Side-chain replacements in a nanobody directed at a mycobacterial DUF4232 protein

The site on this DUF4232 domain-containing protein from Mycobacterium consists largely of β-strands, with hydrophobic side chains lying among polar ones. A binder must cover the nonpolar surface while satisfying any polar groups it buries, including those of the backbone. All structures and changes in binding described here are computed, and none is confirmed by measurement.

Target sequence: MGHRGVTLIFTLAGGAEPCTIAGYAGVDSGAGGPLVHARPTPRGYLGGLPAGVNVAPAVILSISTQGQAIVEGIAVDGEGKPCPTYTDLLVNPPGTTNVVTVSATIEACELQVHPVTAV

Starting nanobody (VHH) sequence: QVQLQESGGGLVQAGGSLTLSCAVSGLTISDYTMGWFRQAPGKEREFVAAILRNSDYTYYTDSVKGRFTISRDNAKNTVFLQMNSLKPEDTAVYYCAAGNPFVVIIIESPEPYTYWGQGTQVTVSS

Structure prediction before any mutation:
């Protein structure tokens, strides 16, 4: 298969008031190759919103509720060349500009990010 | 002092089953994301399964979906990995791990997991 998946988990910071996020995290590739910007997509091969659902839900972050988003890598290009393997991702939660570097291993020529959902 | 102690490993024929246990002291497992990783000879440690803190949500690597089940018993402070339909490629040392909460993580990465057990060997013969 040419698809790889990793799972982002968004957790309320210790001591913070509950808050709401909705939509798509920003995700860029980190170390390991050229910069790739993840395309926001409602669903992909490895996850996302149910078929026919195109509105991202509001997700409450609380002591008992977290957010989840799937990041999908497409590991074949149209010329059959190997894709880079990235060792981190640069992530900003939906509606924020603060970027966090997260460790990840993902082979990809293209990236997709799916909407945040409650877990 | 935090300790994670795996048990239940051993030799099993292909198609067989094993249950791994991870007894935890020094922390409350419901407050942590708990995971299982494995390392086969000559390979890097790879993600197997996780159960999210304060939740029943579970995550699995593709090669074990439908065959392995992670669970926990909060009263016993113990995490389990039920392994069914075992294959020779499941042969590895299996490690239990506990992830301290960070605001953003990749659950399949080892980096968020700050506490690790010593591992238990699982060998699946053909």
């Amino acid at each position: 298969m040419g698809h790889r998946g990793v799972t982002l988990i968004f957790t309320l910071a210790g001591g913070a008031e509950p808050c709401t996020i909705a939509g798509y995290a920003g995700v860029d590739s980190g170390a390991g190759g050229p910069l790739v910007h993840a395309r926001p997509t409602p669903r992909g091969y490895l996850g996302g919103l149910p078929a026919g659902v195109n509105v991202a839900p509001a997700v409450i972050l609380s002591i008992s509720t977290q957010g989840q988003a799937i990041v999908e890598g497409i590991a074949v290009d149209g010329e059959g060349k190997p894709c880079p393997t990235y060792t981190d991702l640069l992530v900003n939660p939906p509606g924020t500009t603060n970027v966090v570097t997260v460790s990840a291993t993902i082979e990809a020529c293209e990236l997709q990010v799916h909407p945040v959902t409650a877990v | 002092q935090v300790q994670l102690q795996e048990s239940g490993g051993g030799l099993v024929q292909a198609g067989g089953s094993l249950t791994l246990s991870c007894a935890v002291s020094g922390l409350t497992i419901s407050d942590y994301t708990m995971g299982w990783f494995r390392q086969a000879p000559g390979k890097e440690r790879e993600f197997v399964a996780a159960i999210l803190r304060n939740s029943d949500y579970t995550y699995y690597t593709d090669s074990v979906k439908g065959r392995f089940t992670i669970s926990r018993d909060n009263a016993k402070n113990t995490v389990f990995l039920q392994m069914n339909s075992l294959k020779p490629e499941d042969t590895a040392v299996y490690y239990c791990a506990a992830g301290n909460p960070f605001v953003v993580i990749i659950i399949e990465s080892p980096e968020p997991y700050t506490y690790w057990g010593q591992g238990t060997q699982v060998t699946v013969s053909s």

Numbering is sequential along each chain and follows no antibody scheme. In the starting model, the binder's CDR3 pairs as a strand with the target: V103, I105 and I107 form backbone hydrogen bonds with target T11, I9 and T7, respectively. CDR2 covers an adjoining patch. Each mutant makes one replacement in the best design so far, the incumbent, and is compared with it.

Mutant 1. V104E replaces a CDR3 valine that rests against target F10, V91 and V102. The predicted verdict is a large loss, and the starting design remains the incumbent. The mutant has no reliably modelled binding arrangement. Burying a carboxylate among these nonpolar side chains probably costs hydration with nothing to compensate.

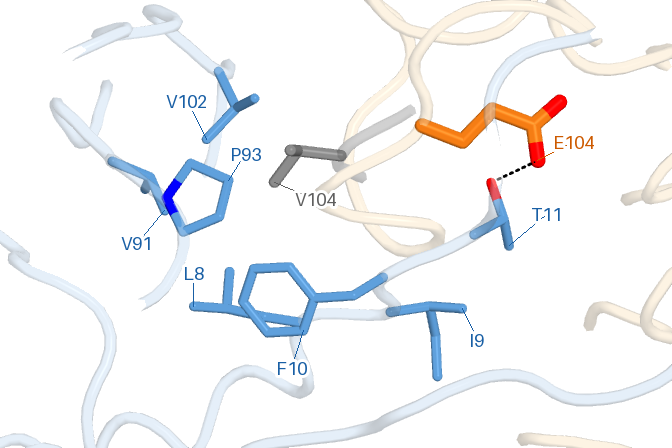
V104E beside target F10, V91 and V102, with the old side chain gray, the new one orange and target residues blue. Each close-up shows one of several predicted models, with close polar atoms joined by dashes; the text goes by what most predictions agree on, which may be fewer bonds.

Mutant 2. V104I alters the same valine, which faces target F10, V91 and V102. If we introduce it, the model shows tighter binding, and the mutant becomes the incumbent. I104 keeps F10 and V102 and reaches P93 and V100 in place of V91, while binder E111 loses a hydrogen bond to target S103. The extra carbon may fill the hydrophobic patch more fully in this background.

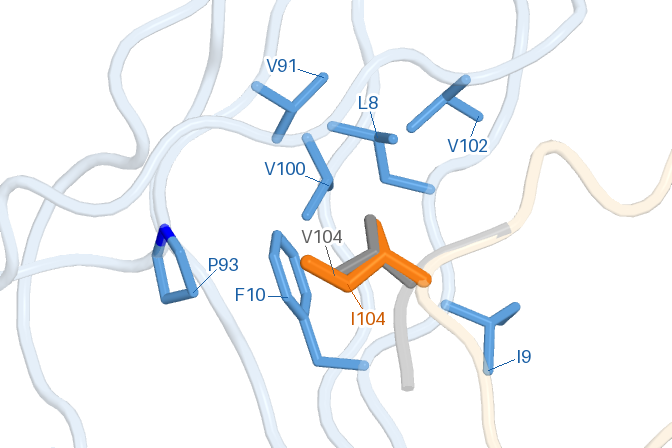
V104I among target F10, V91, P93, V100 and V102.

Mutant 3. E111N changes a CDR3 glutamate that now simply lies against target S103. It is expected to render the binder less potent than the incumbent and is not kept. N111 retains the contact and adds a hydrogen bond to S103, so the contacts do not explain the loss. An added hydrogen bond is evidently no guarantee of improvement.

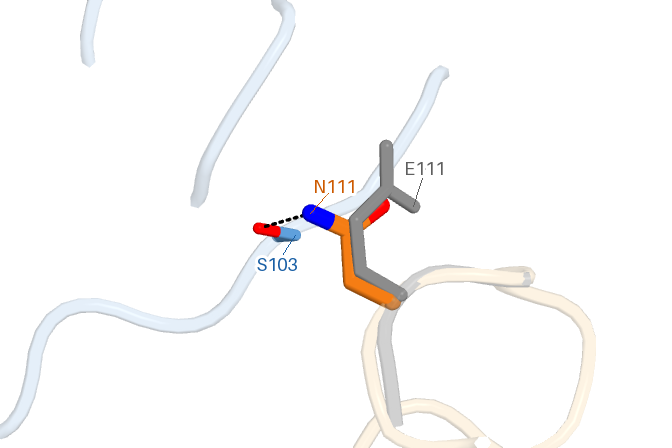
E111N next to target S103.

Mutant 4. L52N replaces the CDR2 leucine that sits against target I9, Q66 and V119. The computed verdict is a large loss, so leucine stays. No dependable model of the complex emerges. Asparagine is similar in size, but its polar amide is probably a poor cover for I9 and V119.

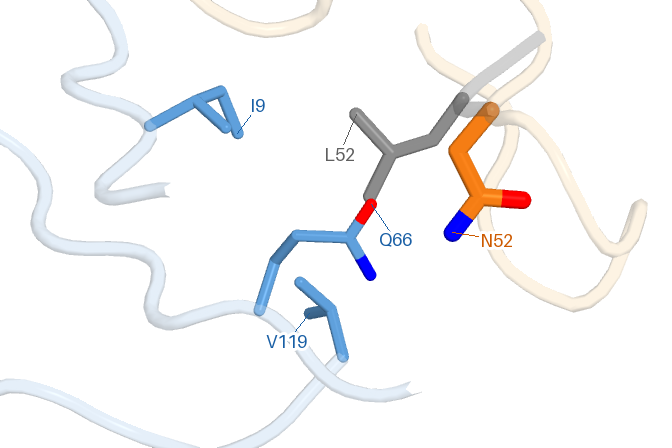
L52N laid onto the earlier design's pose, near target I9, Q66 and V119.

Mutant 5. L52F puts an aromatic ring in place of the same leucine, between target I9, Q66 and V119. With it, we see much looser predicted binding, and the incumbent stands. The binder's placement becomes uncertain. Since phenylalanine is also hydrophobic, the likely fault is a ring too large or too rigid for the space.

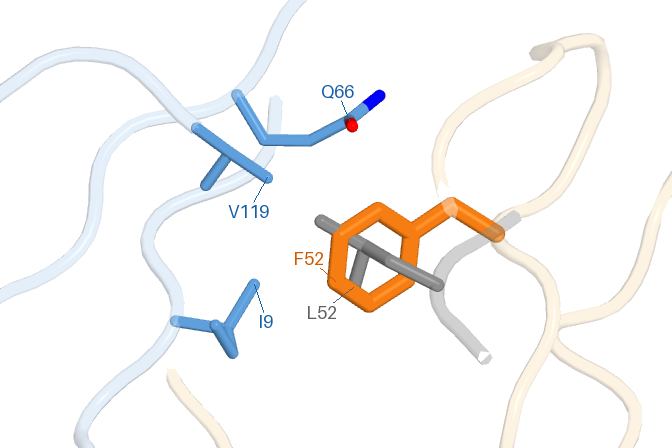
L52F with target I9, Q66 and V119.

Mutant 6. Y59E replaces a CDR2 tyrosine that contacts target T7 and Q68 and hydrogen-bonds to Q68. It is predicted to leave the binder far less potent and is discarded. E59 only grazes T7 and no longer engages Q68. Glutamate can accept hydrogen bonds, but it apparently cannot stand in for the ring's broad surface and the reach of its hydroxyl.

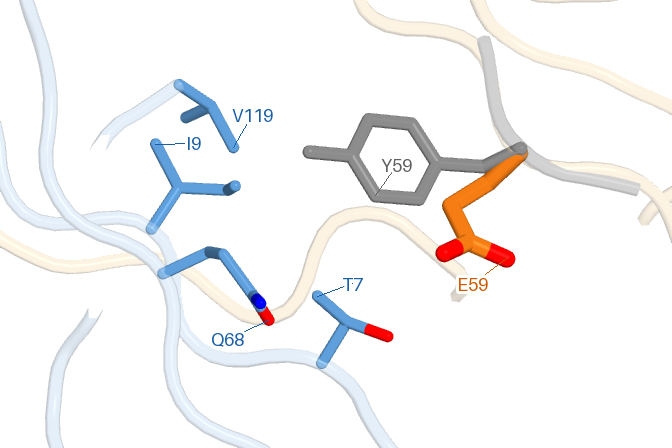
E59 from the Y59E replacement, with target T7, I9, Q68 and V119.

Mutant 7. I106L changes the CDR3 isoleucine that nestles against target V6, L8, V102 and A104. The modelled verdict is a large loss, and isoleucine is retained. The complex cannot be modelled with confidence, although the two residues are isomers. Isoleucine branches at the β-carbon, which favors strand geometry and may also suit the shape of this surface.

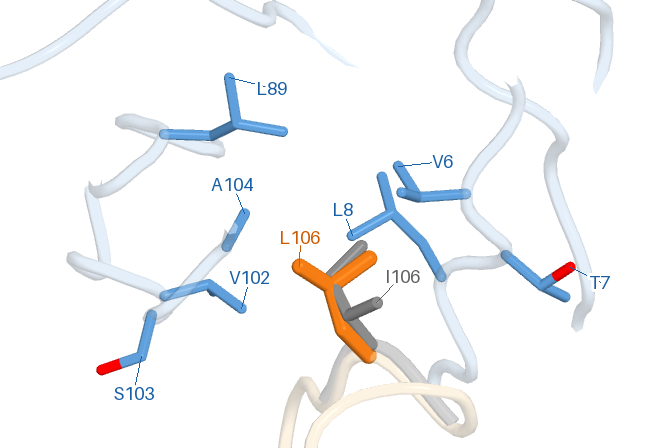
I106L among target V6, L8, V102 and A104.

Mutant 8. E108S shortens a CDR3 glutamate that touches target V6 and T7 and hydrogen-bonds to T7, including its backbone. Once it is introduced, computed binding is much looser, so the incumbent is unchanged. S108 makes no persistent target contact, and two others disappear: binder Y59 with target Q68, and binder I107 with target T7. Glutamate's length and carboxylate seem to secure this end of the paired strand.

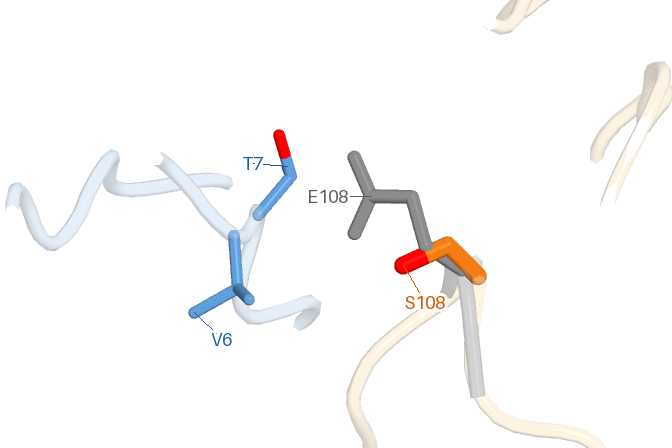
E108S beside target V6 and T7.

Mutant 9. I106Y returns to the isoleucine facing target V6, L8, V102 and A104. It is expected to make the binder far less potent and is not carried forward. No well-defined complex is obtained. The bulky ring probably crowds the site, and tyrosine, like leucine, lacks the β-branch.

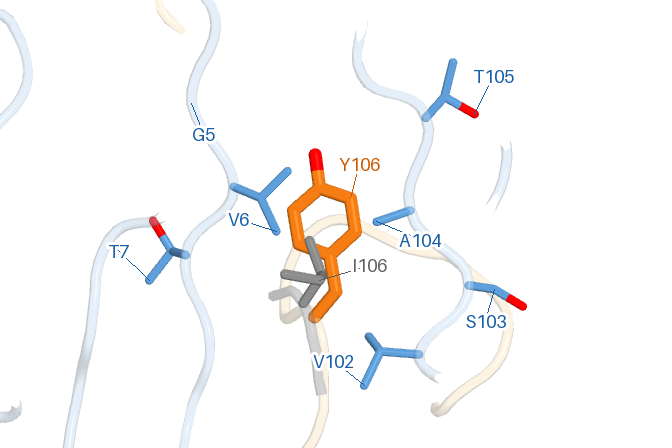
I106Y near target V6, V102, S103 and A104.

Mutant 10. L52I moves the branch point of the leucine that contacts target I9, Q66 and V119. The predicted verdict is a large loss, and L52 remains. I52 touches only I9, and binder Y59 no longer rests on target Q68. Leucine's more distant fork appears to be what spans all three partners, so equal size and hydrophobicity are insufficient.

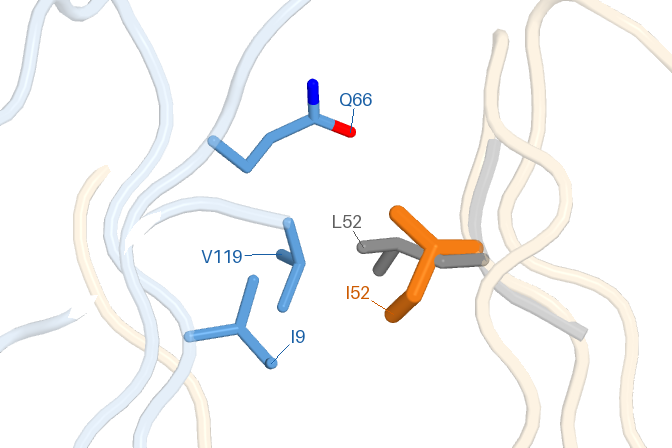
L52I with target I9, Q66 and V119.

Mutant 11. I107S replaces a CDR3 isoleucine that lies over target T7 and I9 and shares a backbone hydrogen bond with T7. If we make this replacement, modelled binding is much looser, and the incumbent holds. The mutant finds no convincing position on the target. Serine has the same backbone groups, so the likely cause is the loss of nonpolar cover and strand preference.

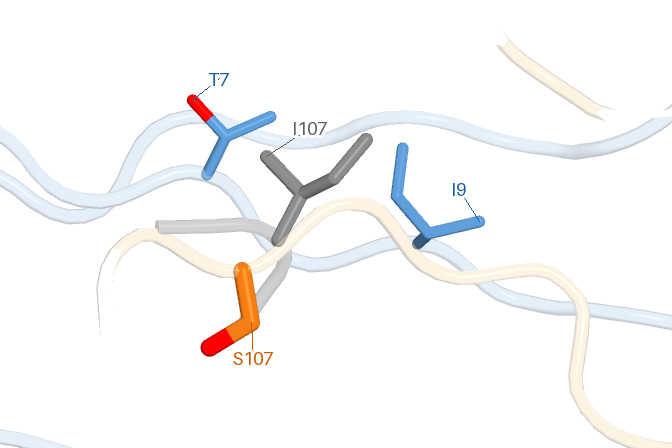
I107S laid onto the earlier design's pose, beside target T7 and I9.

Mutant 12. I104Q changes the isoleucine that contacts target F10, P93, V100 and V102. It is predicted to render the binder far less potent and is set aside. As with glutamate here, the bound arrangement is unreliable. Glutamine is neutral, which suggests that the patch disfavors long polar side chains whether or not they are charged.

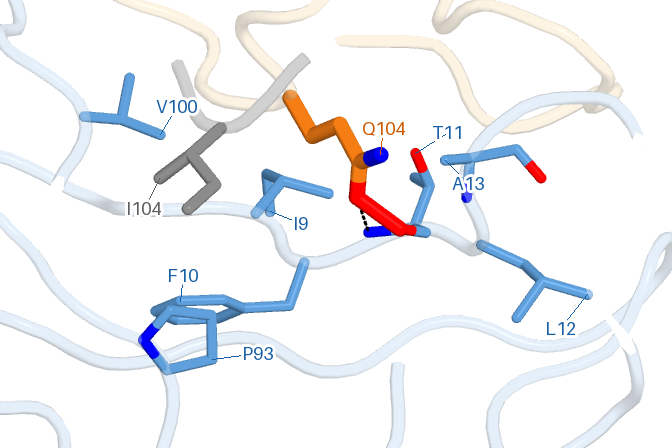
I104Q near target F10, P93 and V100.

Mutant 13. E108T replaces the glutamate that lies against target V6 and hydrogen-bonds to T7. The computed verdict is a large loss, so E108 stays. The model gives no trustworthy complex. Threonine favors strands more than serine does, but both are short and uncharged, and probably neither can reproduce the carboxylate's bonds to T7.

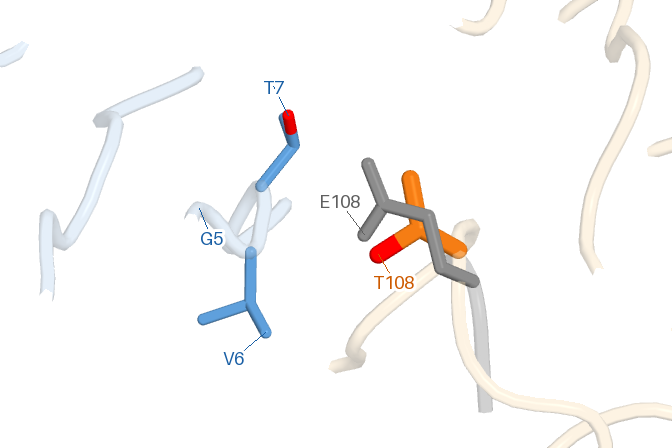
E108T with target G5, V6 and T7.

Mutant 14. L52R places arginine where leucine meets target I9, Q66 and V119. With it in place, predicted binding is much looser, and the incumbent is kept. The binder again has no settled placement. A long, charged side chain is presumably ill suited to a confined, largely nonpolar space with no acidic contact partner.

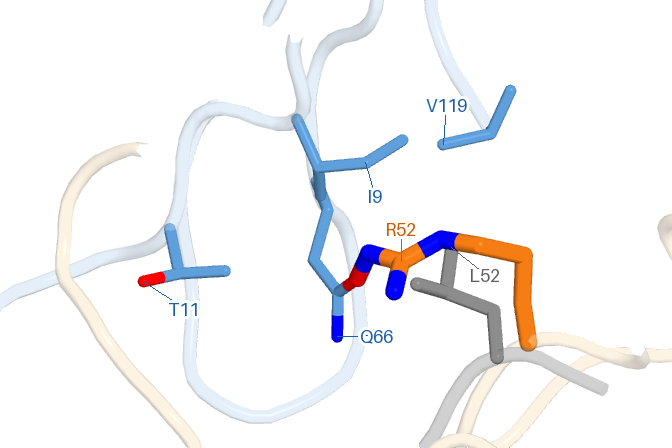
L52R near target I9, T11, Q66 and V119.

Mutant 15. V103A trims a CDR3 valine that, in the incumbent, only brushes target I9 and T11. It is expected to render the binder more potent, and the mutant becomes the incumbent, carrying V103A+V104I. The backbone of A103 forms a hydrogen bond to T11. Valine's side chain contributes little contact here, and trimming it may let the main chain approach more closely.

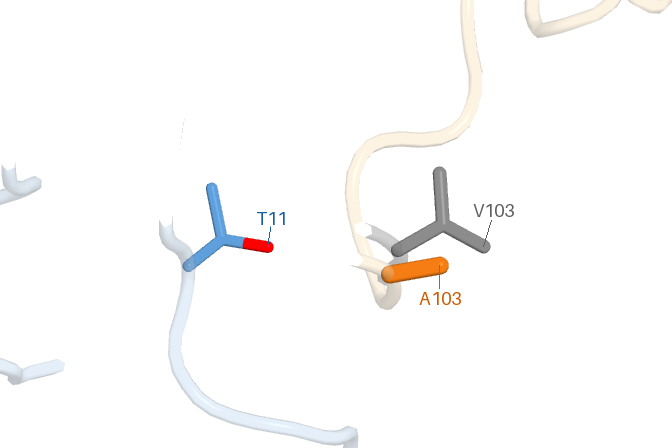
V103A next to target T11.

Mutant 16. Y57W enlarges a CDR2 tyrosine that leans on target V119. The modelled verdict is neutral, and tyrosine is retained. W57 also contacts V119, while binder Y59 loses its packing against target Q68. Either aromatic ring seems able to cover V119, and the larger one finds no additional partner.

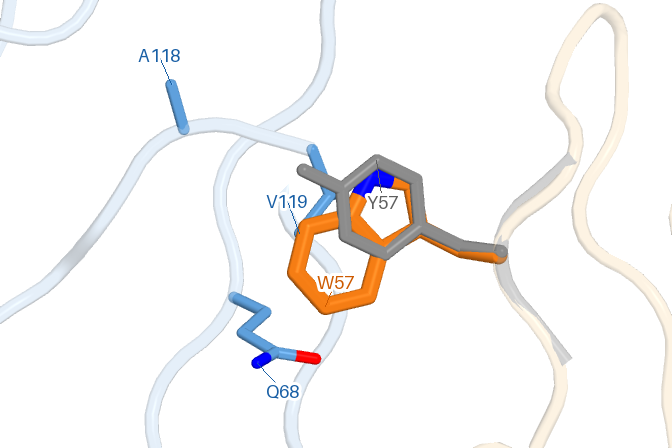
Y57W with target Q68, A118 and V119.

Mutant 17. I104V restores the original valine, now beside A103, where isoleucine touches target F10, P93, V100 and V102. If we introduce it, computed binding holds about steady, and the incumbent keeps I104. V104 retains all of these contacts except P93. Isoleucine's earlier advantage may therefore be modest or depend on binder position 103, and both β-branched hydrophobic residues appear to fit.

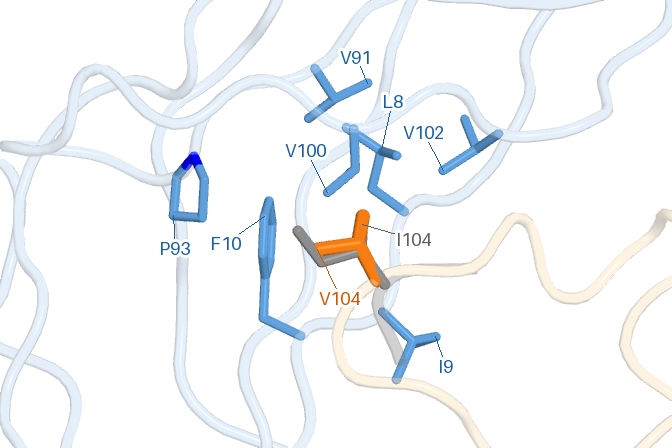
I104V among target F10, P93, V100 and V102.

Mutant 18. A103G removes the methyl group from the alanine whose backbone hydrogen-bonds to target T11. It is predicted to make the binder more potent, and the replacement is kept. G103 bonds directly with the T11 backbone, and neighboring binder F102 gains a contact with target A13. Glycine's small size and conformational freedom probably help the loop settle against the target, continuing the trend from valine to alanine.

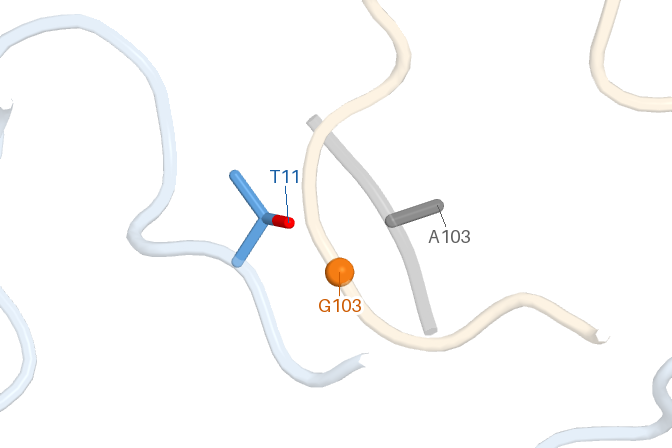
A103G beside target T11.

The best design overall is V103G+V104I. It is predicted to bind far better than the starting nanobody, and its interface is modelled with confidence. In that model, I104 contacts target V91 as well as F10, P93, V100 and V102. In CDR2, binder R53 lies against target Q66, and binder N54 hydrogen-bonds to the backbone of target I63.

Final sequence: QVQLQESGGGLVQAGGSLTLSCAVSGLTISDYTMGWFRQAPGKEREFVAAILRNSDYTYYTDSVKGRFTISRDNAKNTVFLQMNSLKPEDTAVYYCAAGNPFGIIIIESPEPYTYWGQGTQVTVSS

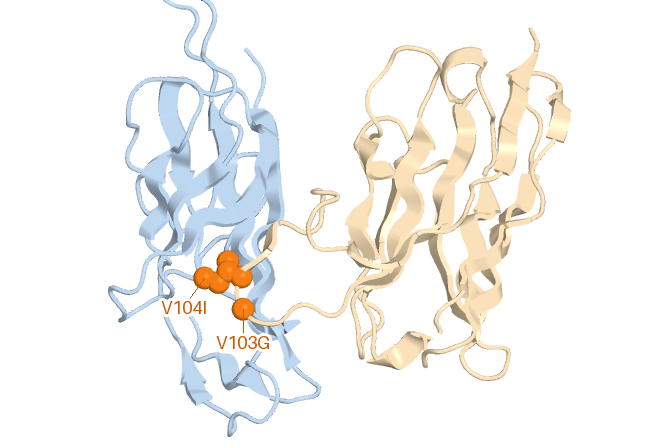
The whole final complex, with the target pale blue, the binder pale orange and the side chains that differ from the start as orange spheres.

The predictions favor a CDR3 that pairs with the target's T7 to T11 strand through the backbone of binder positions 103, 105 and 107. Position 103 does best with glycine, followed by alanine. The next positions call for β-branched hydrophobic side chains: isoleucine or valine at 104 against target F10 and V102, isoleucine at 106 against V6 and L8, and isoleucine at 107 over T7 and I9. Binder I105 also covers target I9 but is not tested. Glutamate is favored at 108, where it bonds to target T7, and is preferred to asparagine at 111.

In CDR2, the predictions favor leucine at 52 between target I9, Q66 and V119, and tyrosine at 59 against T7 and Q68. Position 57 accepts tyrosine or tryptophan. They disfavor polar or charged side chains at binder positions 52, 104 and 107, aromatic rings at 52 and 106, glutamate at 59, and short hydroxyl side chains at 108. Even exchanging leucine and isoleucine at 52 or 106 carries a large predicted cost, so these positions appear to need the matching shape as well as hydrophobicity.